Biochemist: Which surface does this 77-residue minibinder cover on its target, a TonB family C-terminal domain-containing protein from Algoriphagus?

Target: MKTNAKPIIMTTLMMFMIFFMNVQEGTAQTQEVHQEVDVMPQPPGGMSGLMAFMSENLKYPEQAKEKGVEGVVIVSFVVQKDGSISNPEILRGIGAGCDEEAIRVVKAFPSWTPGEKDGEKVNTQIQLPVKYML

Starting binder: LVVLIIIELTRQLEELKRKLNEALNEIADAGNGKYSEETQMKLMAIIKDHNRKKRAIQRKKQVAYFLLFLIIELHFW

This is the structural model for those sequences.
């Protein structure tokens, strides 16, 4: 019995599309987002500016204080080549409102210095640890 | 065969996640109660290393899925 090639071709195209869509998440778009760059994006005012911004703007959620919740939240976001912040999301949360507060603060960032690859400014994905400590 | 490789790579990703959490907790506990630039830089370095290893395993998984696809197609020829 010979297998009809049309269903195999359709299945092949479907699997390629699914595979291709999974690969494109975060890597192969018209707005290229780089995970590895020659020059990493820099926070406004450098590391000291980052710490000052976090100190002034990050609020310890009341629920977290009451429960004694401490730890590190990891927020992933894109520093665009114009320095703006986009697509913030939680990679690692600790709950108790900390995750949501970390997102709020990331959305409030002033412009960053964009990353560079091959001498050009590029969109760069970075992960920022946000430490909650009582 | 190839499915077992995918399962093992998935297990490696889970182990990597566990090691990340352990390393983050060690640095959180080691501080003097002060959140310093040094602590922030250490945390960022740990995350960077984790992401590099994670991407390497994910690329291997993508290759394994592609090979599985090819084996299925060749079987039906």
């Amino acid at each position: 019995m010979k297998t009809n090639a049309k269903p195999i071709i359709m299945t092949t195209l479907m699997m390629f599309m699914i595979f291709f869509m999974n690969v494109q998440e975060g890597t192969a778009q018209t707005q290229e987002v780089h995970q590895e760059v020659d020059v990493m994006p820099q926070p406004p005012g450098g590391m000291s500016g980052l710490m000052a911004f976090m100190s002034e703007n990050l609020k310890y959620p009341e629920q977290a204080k009451e429960k004694g919740v401490e730890g590190v939240v990891i927020v992933s976001f894109v520093v665009q080549k114009d320095g703006s912040i986009s697509n913030p999301e939680i990679l690692r949360g600790i709950g108790a409102g900390c995750d949501e507060e970390a997102i709020r603060v990331v959305k409030a960032f002033p412009s960053w210095t964009p990353g560079e690859k091959d001498g050009e400014k590029v969109n760069t994905q970075i992960q920022l640890p946000v430490k909650y400590m009582l | 065969l190839v499915v077992l490789i995918i399962i093992e790579l998935t297990r490696q990703l889970e182990e990597l996640k566990r090691k990340l959490n352990e390393a983050l907790n060690e640095i959180a506990d080691a501080g003097n109660g002060k959140y310093s630039e040094e602590t922030q830089m250490k945390l960022m370095a740990i995350i960077k290393d984790h992401n590099r290893k994670k991407r390497a395993i994910q690329r291997k998984k993508q290759v394994a899925y592609f090979l599985l696809f090819l084996i299925i197609e060749l079987h039906f020829w």

Structural biologist: It lies across the target's strands and neighboring methionine-rich helices. All structures and binding effects here are computed, with none tested experimentally. Each mutant is compared with the parent, the best design so far, and only improvements carry forward.

Biochemist: Binder F76 makes no steady target contact. Is F76V likely to reinforce the interaction?

Structural biologist: No, it likely stays as is. Valine finds no lasting partner at this end of helix 2 either.

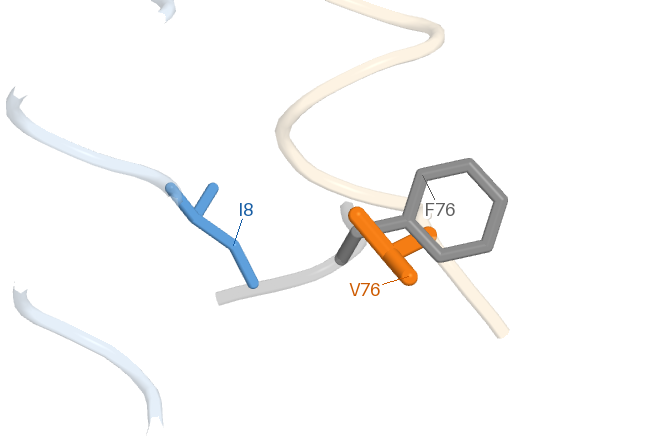
F76V near target I8, parent overlaid on the mutant's pose, with the old side chain gray, the new orange and target residues blue. Each close-up shows one of several predicted models, with close polar atoms joined by dashes; the description keeps to bonds found in a majority of the models.

Biochemist: F66 grazes target F16. Could F66W give a tighter hold?

Structural biologist: No, the predicted hold stays similar. The larger ring settles against nothing on the target.

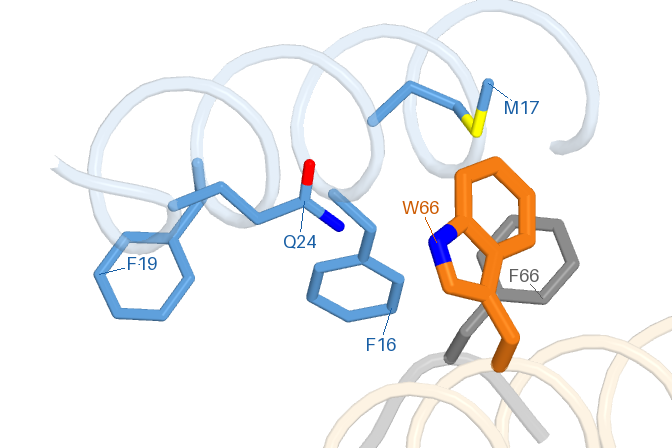
F66W with target F16, M17, F19 and Q24.

Biochemist: I27 brushes target K131, E37 packs against target M47 and hydrogen-bonds to S48, and R55 bonds with target Q35 and E36. Evaluate I27V/E37W/R55K: better, worse or equivalent?

Structural biologist: A worse binder, as modeled. No reliable pose emerges, so the responsible substitution is unclear.

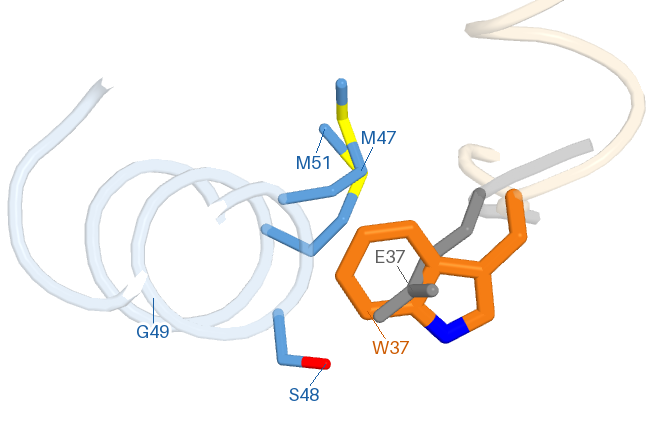
E37W laid onto the parent's pose, with target M47, S48 and M51.

Biochemist: What is the effect of I27W, at that light contact with target K131?

Structural biologist: Neutral, by prediction. Tryptophan also only skims K131, so its bulk apparently goes unused.

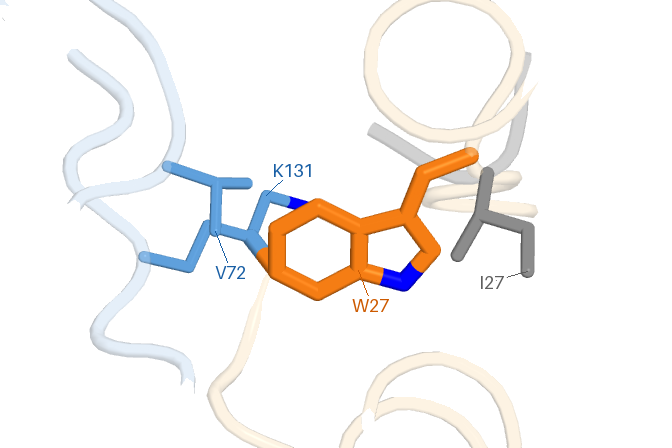
I27W with target V72 and K131.

Biochemist: Loop residue Y35 hydrogen-bonds to target P129's backbone and leans on K131. K54 has no steady partner, and E73 hydrogen-bonds to target T12. Is Y35L/K54H/E73H likely to reinforce binding?

Structural biologist: No, it likely undermines it. The pose is uncertain, though leucine's inability to make a side-chain hydrogen bond may contribute.

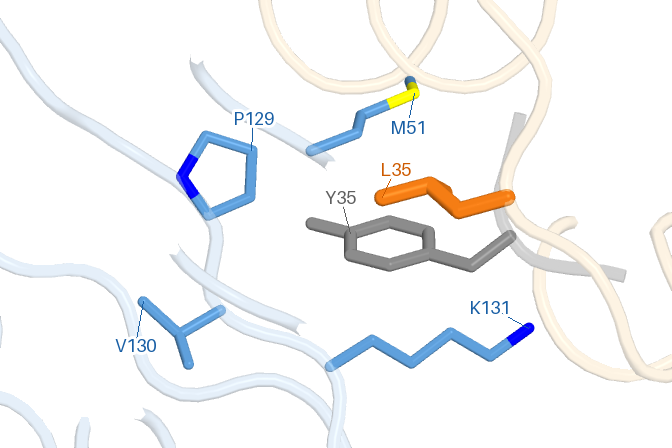
Y35L with target M51, P129, V130 and K131.

Biochemist: G31 has no regular target contact. Could G31A/Y35L/E73H tighten the hold?

Structural biologist: No, a looser hold is predicted, again without a dependable pose. Both mutants share Y35L/E73H, which casts suspicion on that pair.

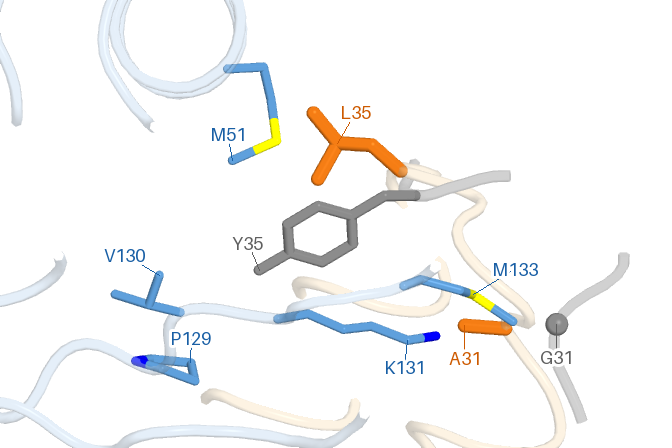
Y35L and G31A laid onto the parent's pose, with target M51, P129, K131 and M133.

Biochemist: Then evaluate E73H alone, which replaces the partner of target T12.

Structural biologist: Equivalent, as computed. Histidine makes no steady contact, while binder Y35 gains a hydrogen bond to target K131's backbone. The T12 bond seems dispensable, making Y35L the likelier problem before.

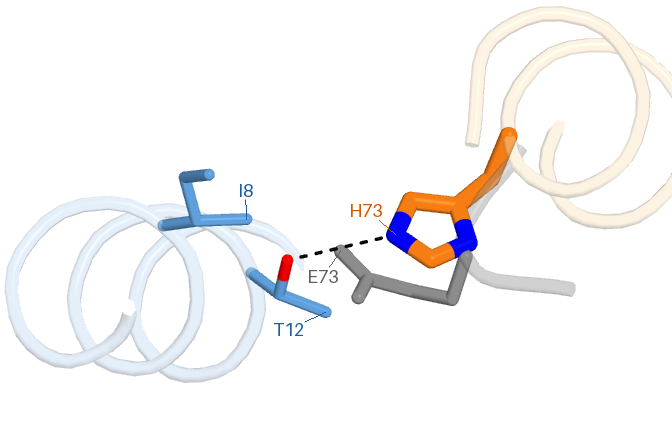
E73H with target I8 and T12.

Biochemist: Loop residues N32 and W77 lack steady target contacts. What is the effect of N32G/E73H/W77N?

Structural biologist: Positive, by prediction, and this becomes the parent. G32's backbone hydrogen-bonds to target K131, Y35 bonds to that lysine's backbone, and H73 packs against target T11, although R55 loses its bond to target Q35. Glycine's flexibility may help the loop fit, but its contribution isn't isolated.

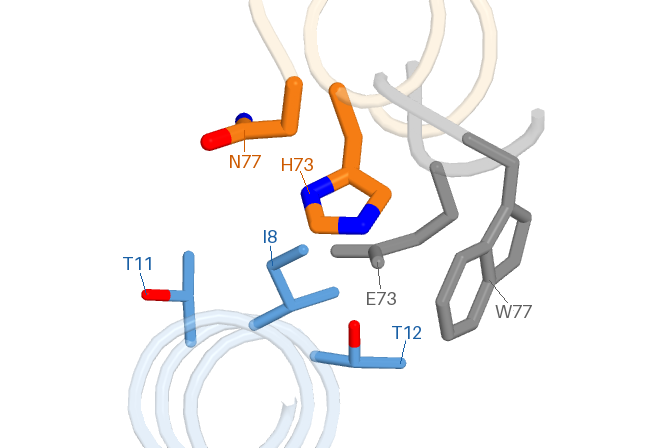
E73H and W77N with target I8, T11 and T12.

Biochemist: E37, on helix 2, hydrogen-bonds to both the side chain and backbone of target S48. Is E37F likely to reinforce the interaction?

Structural biologist: No, it is likely undermined. Phenylalanine lies against target M47, S48 and M51 but cannot make those bonds, and binder Y35 loses its bond to target K131. Greasy contact seems a poor replacement for polar pairing here.

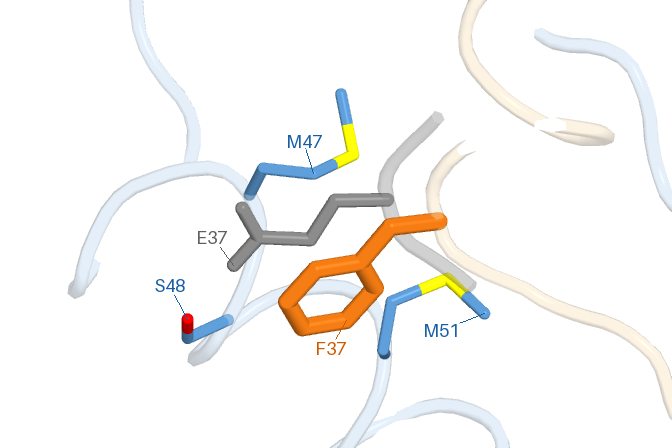
E37F with target M47, S48 and M51.

Biochemist: D29, on helix 1, sits near target E70, another negative charge. Could D29R give a tighter hold?

Structural biologist: Yes, a far tighter predicted hold, making this the parent. R29 and A28 pack against target M133, K34's backbone bonds to target K131, and Y35 reaches target M54, while L24 leaves target I74. Removing the repulsion and adding a long side chain probably lets this region seat better.

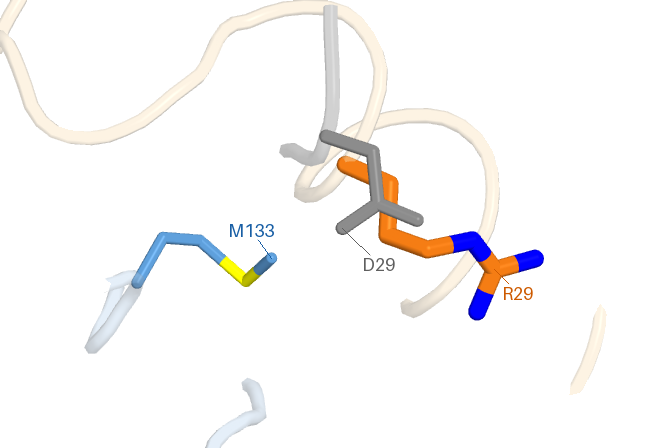
D29R with target M133.

Biochemist: N25 lightly touches target G71 and R92. Is N25D better, worse or equivalent?

Structural biologist: Equivalent in the model, despite a new salt bridge to target R92. The cost of stripping water from the charges may offset their attraction.

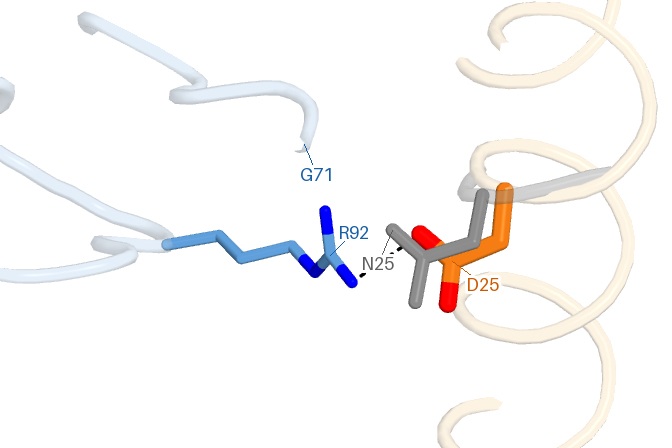
N25D with target G71 and R92.

Biochemist: Y35 now nestles against target M51, M54, L58 and K131, bonding to K131's backbone. M44 touches target P129, and Y65 has no steady partner. What does Y35Q/M44Y/Y65L do?

Structural biologist: The predicted effect is neutral. Glutamine keeps the hydrogen bond but loses the packing, while Y44 spreads over target M47, L128 and P129, perhaps compensating.

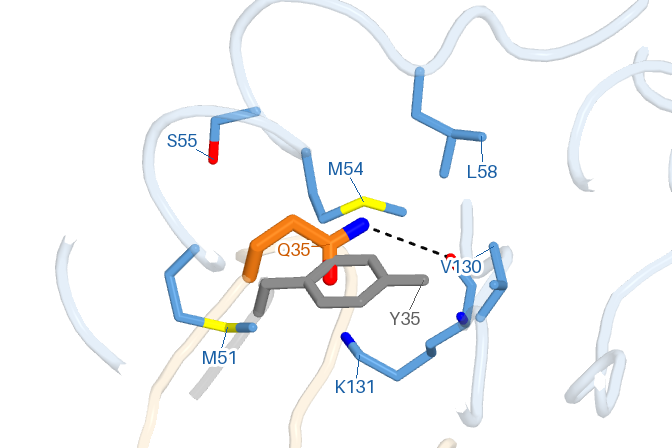
Y35Q with target M51, M54, L58 and K131.

Biochemist: A28 rests against target K131 and M133. Is A28L likely to reinforce binding?

Structural biologist: No, it likely undermines it severely. Leucine meets target V72 and K131, but R29 loses target M133 and G32 loses its backbone bond. The extra bulk probably wedges helix 1 out of place.

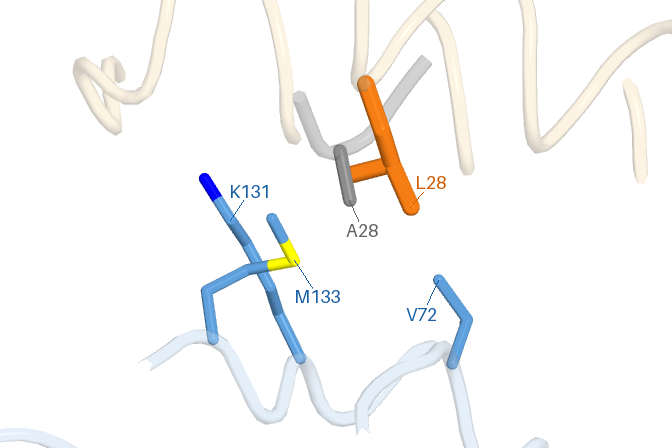
A28L with target V72, K131 and M133.

Biochemist: L24 contacts target V72 and R92, while A28 and Y35 both touch target K131. Could L24V/A28I/Y35F tighten the hold?

Structural biologist: No, a far looser hold is expected, with no trustworthy pose. Crowding at 28 and losing tyrosine's hydroxyl are plausible causes that can't be separated here.

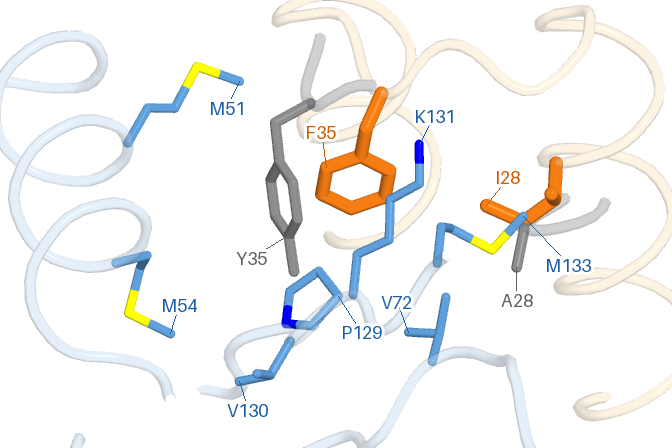
Y35F and A28I with target M51, M54, V72, K131 and M133.

Biochemist: Evaluate Y35M, replacing the tyrosine that links target K131 with the helix bearing M51.

Structural biologist: A far worse binder, by prediction. Methionine touches target M51 and K131 without the hydrogen bond, and binder A28 and R29 both lose target M133. Since glutamine keeps that bond and is tolerated, albeit in combination, the bond probably matters.

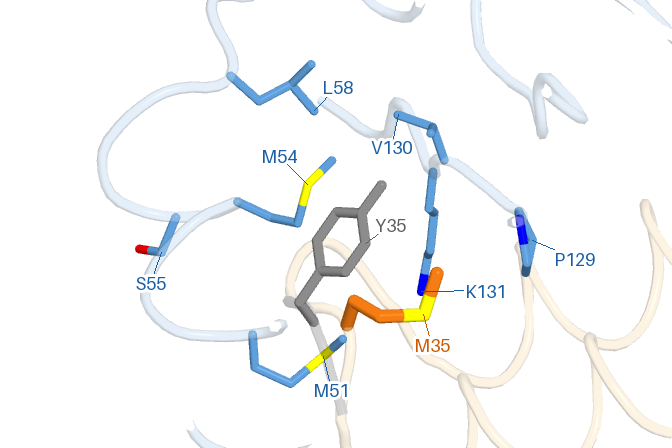
Y35M with target M51, M54, L58 and K131.

Biochemist: What is the effect of A28V, a smaller enlargement beside target K131 and M133?

Structural biologist: Strongly negative, as computed. Valine contacts target G71 and M133, but R29's packing, G32's bond and Y35's contact with target M54 disappear. Even valine seems too bulky, and its branching suits helices poorly.

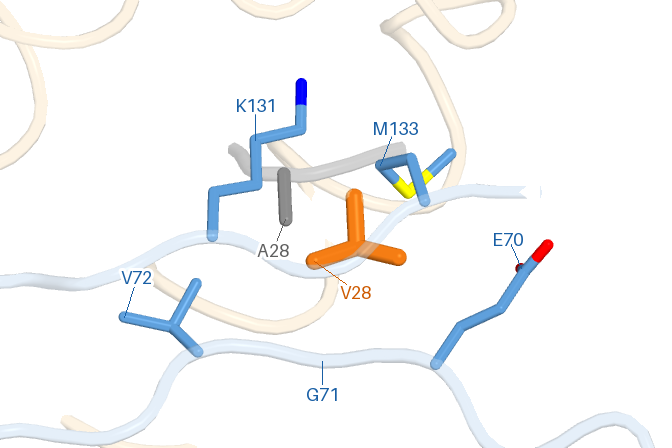
A28V with target G71, V72, K131 and M133.

Biochemist: L20, on helix 1, has no steady target partner. Is L20R likely to reinforce the interaction?

Structural biologist: Yes, it is likely reinforced, and this becomes the parent. R20 and L24 both pack against target I74. At target R92, binder N21 trades a hydrogen bond for packing and L24 lets go. Arginine's reach, more than its charge, may explain the gain.

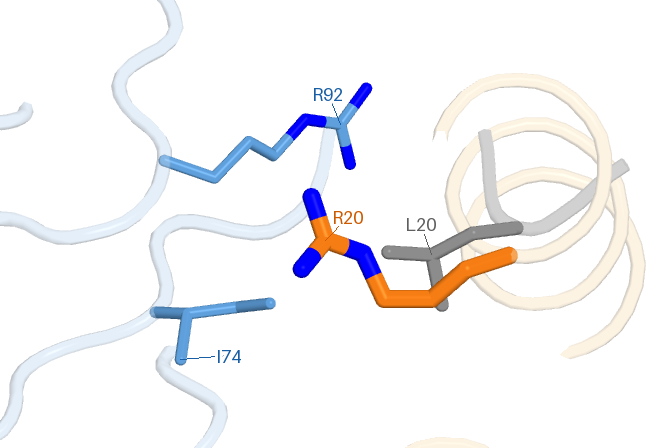
L20R with target I74 and R92.

Biochemist: R20 lies on target I74, G31 grazes target K131, and F66 now rests on target M15. Could R20F/G31R/F66D hold tighter?

Structural biologist: No, the modeled hold is far looser. F20 keeps target I74, but R31 only brushes target M133, which A28 and R29 lose, and D66 has no steady partner. Lost hydrophobic packing in either region could be responsible.

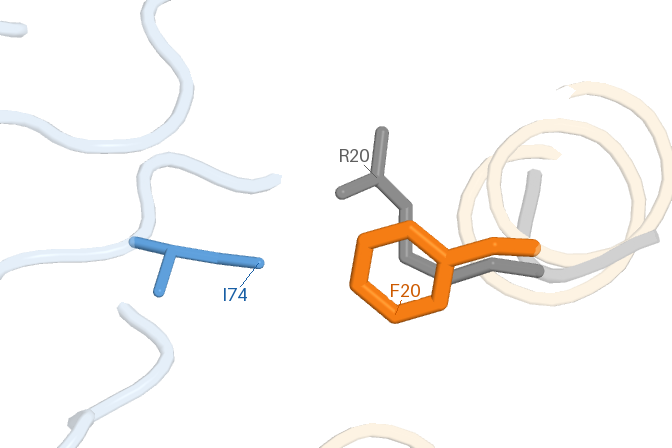
R20F with target I74, the parent overlaid on the mutant's pose.

Biochemist: S36 and T39 skim target M51 and K131 respectively, and Q62 packs against target F19 and V23. Evaluate S36I/T39Q/Q62I.

Structural biologist: A far worse binder is predicted. None of the new side chains holds a contact, R29 loses target M133, and E37 loses its bond to target S48's backbone. The loop region may shift, but no single substitution can be blamed.

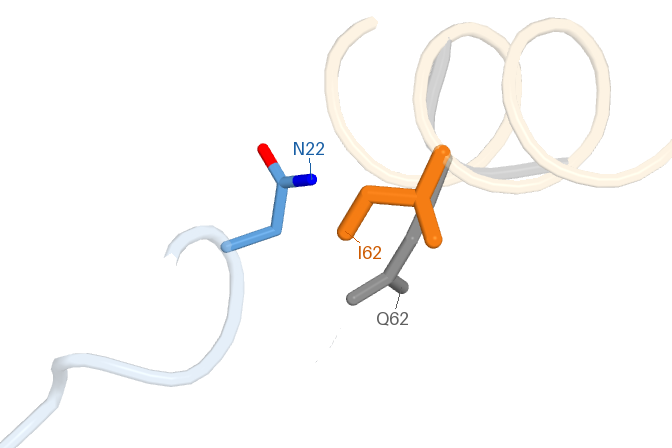
Q62I with target N22, the parent overlaid on the mutant's pose.

Biochemist: Which design ranks best overall?

Structural biologist: The one carrying L20R/D29R/N32G/E73H/W77N, predicted to bind far better than the start, with a confidently modeled interface.

Its sequence: LVVLIIIELTRQLEELKRKRNEALNEIARAGGGKYSEETQMKLMAIIKDHNRKKRAIQRKKQVAYFLLFLIIHLHFN

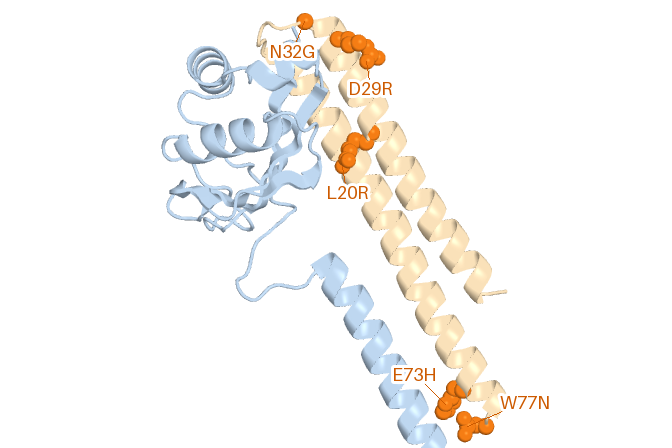
The final complex, with the target pale blue, the binder pale orange and side chains that differ from the start as orange spheres.

Biochemist: So what does this target want from a binder?

Structural biologist: The predictions favor a close fit around target K131 and M133: a small alanine at binder position 28, arginine at 29, backbone hydrogen bonds from G32 and K34, and a hydrogen-bonding side chain such as tyrosine at 35. They also favor a long arginine at 20 reaching target I74, and glutamate at 37 pairing with target S48.

Helix 2 supplies the remaining modeled surface, with L43, M44 and I47 around target P129, and Q62, F66, F69 and H73 along the target's N-terminal helix. The predictions argue against bulk at 28, a negative charge at 29 near target E70, and purely hydrophobic replacements at 35 or 37.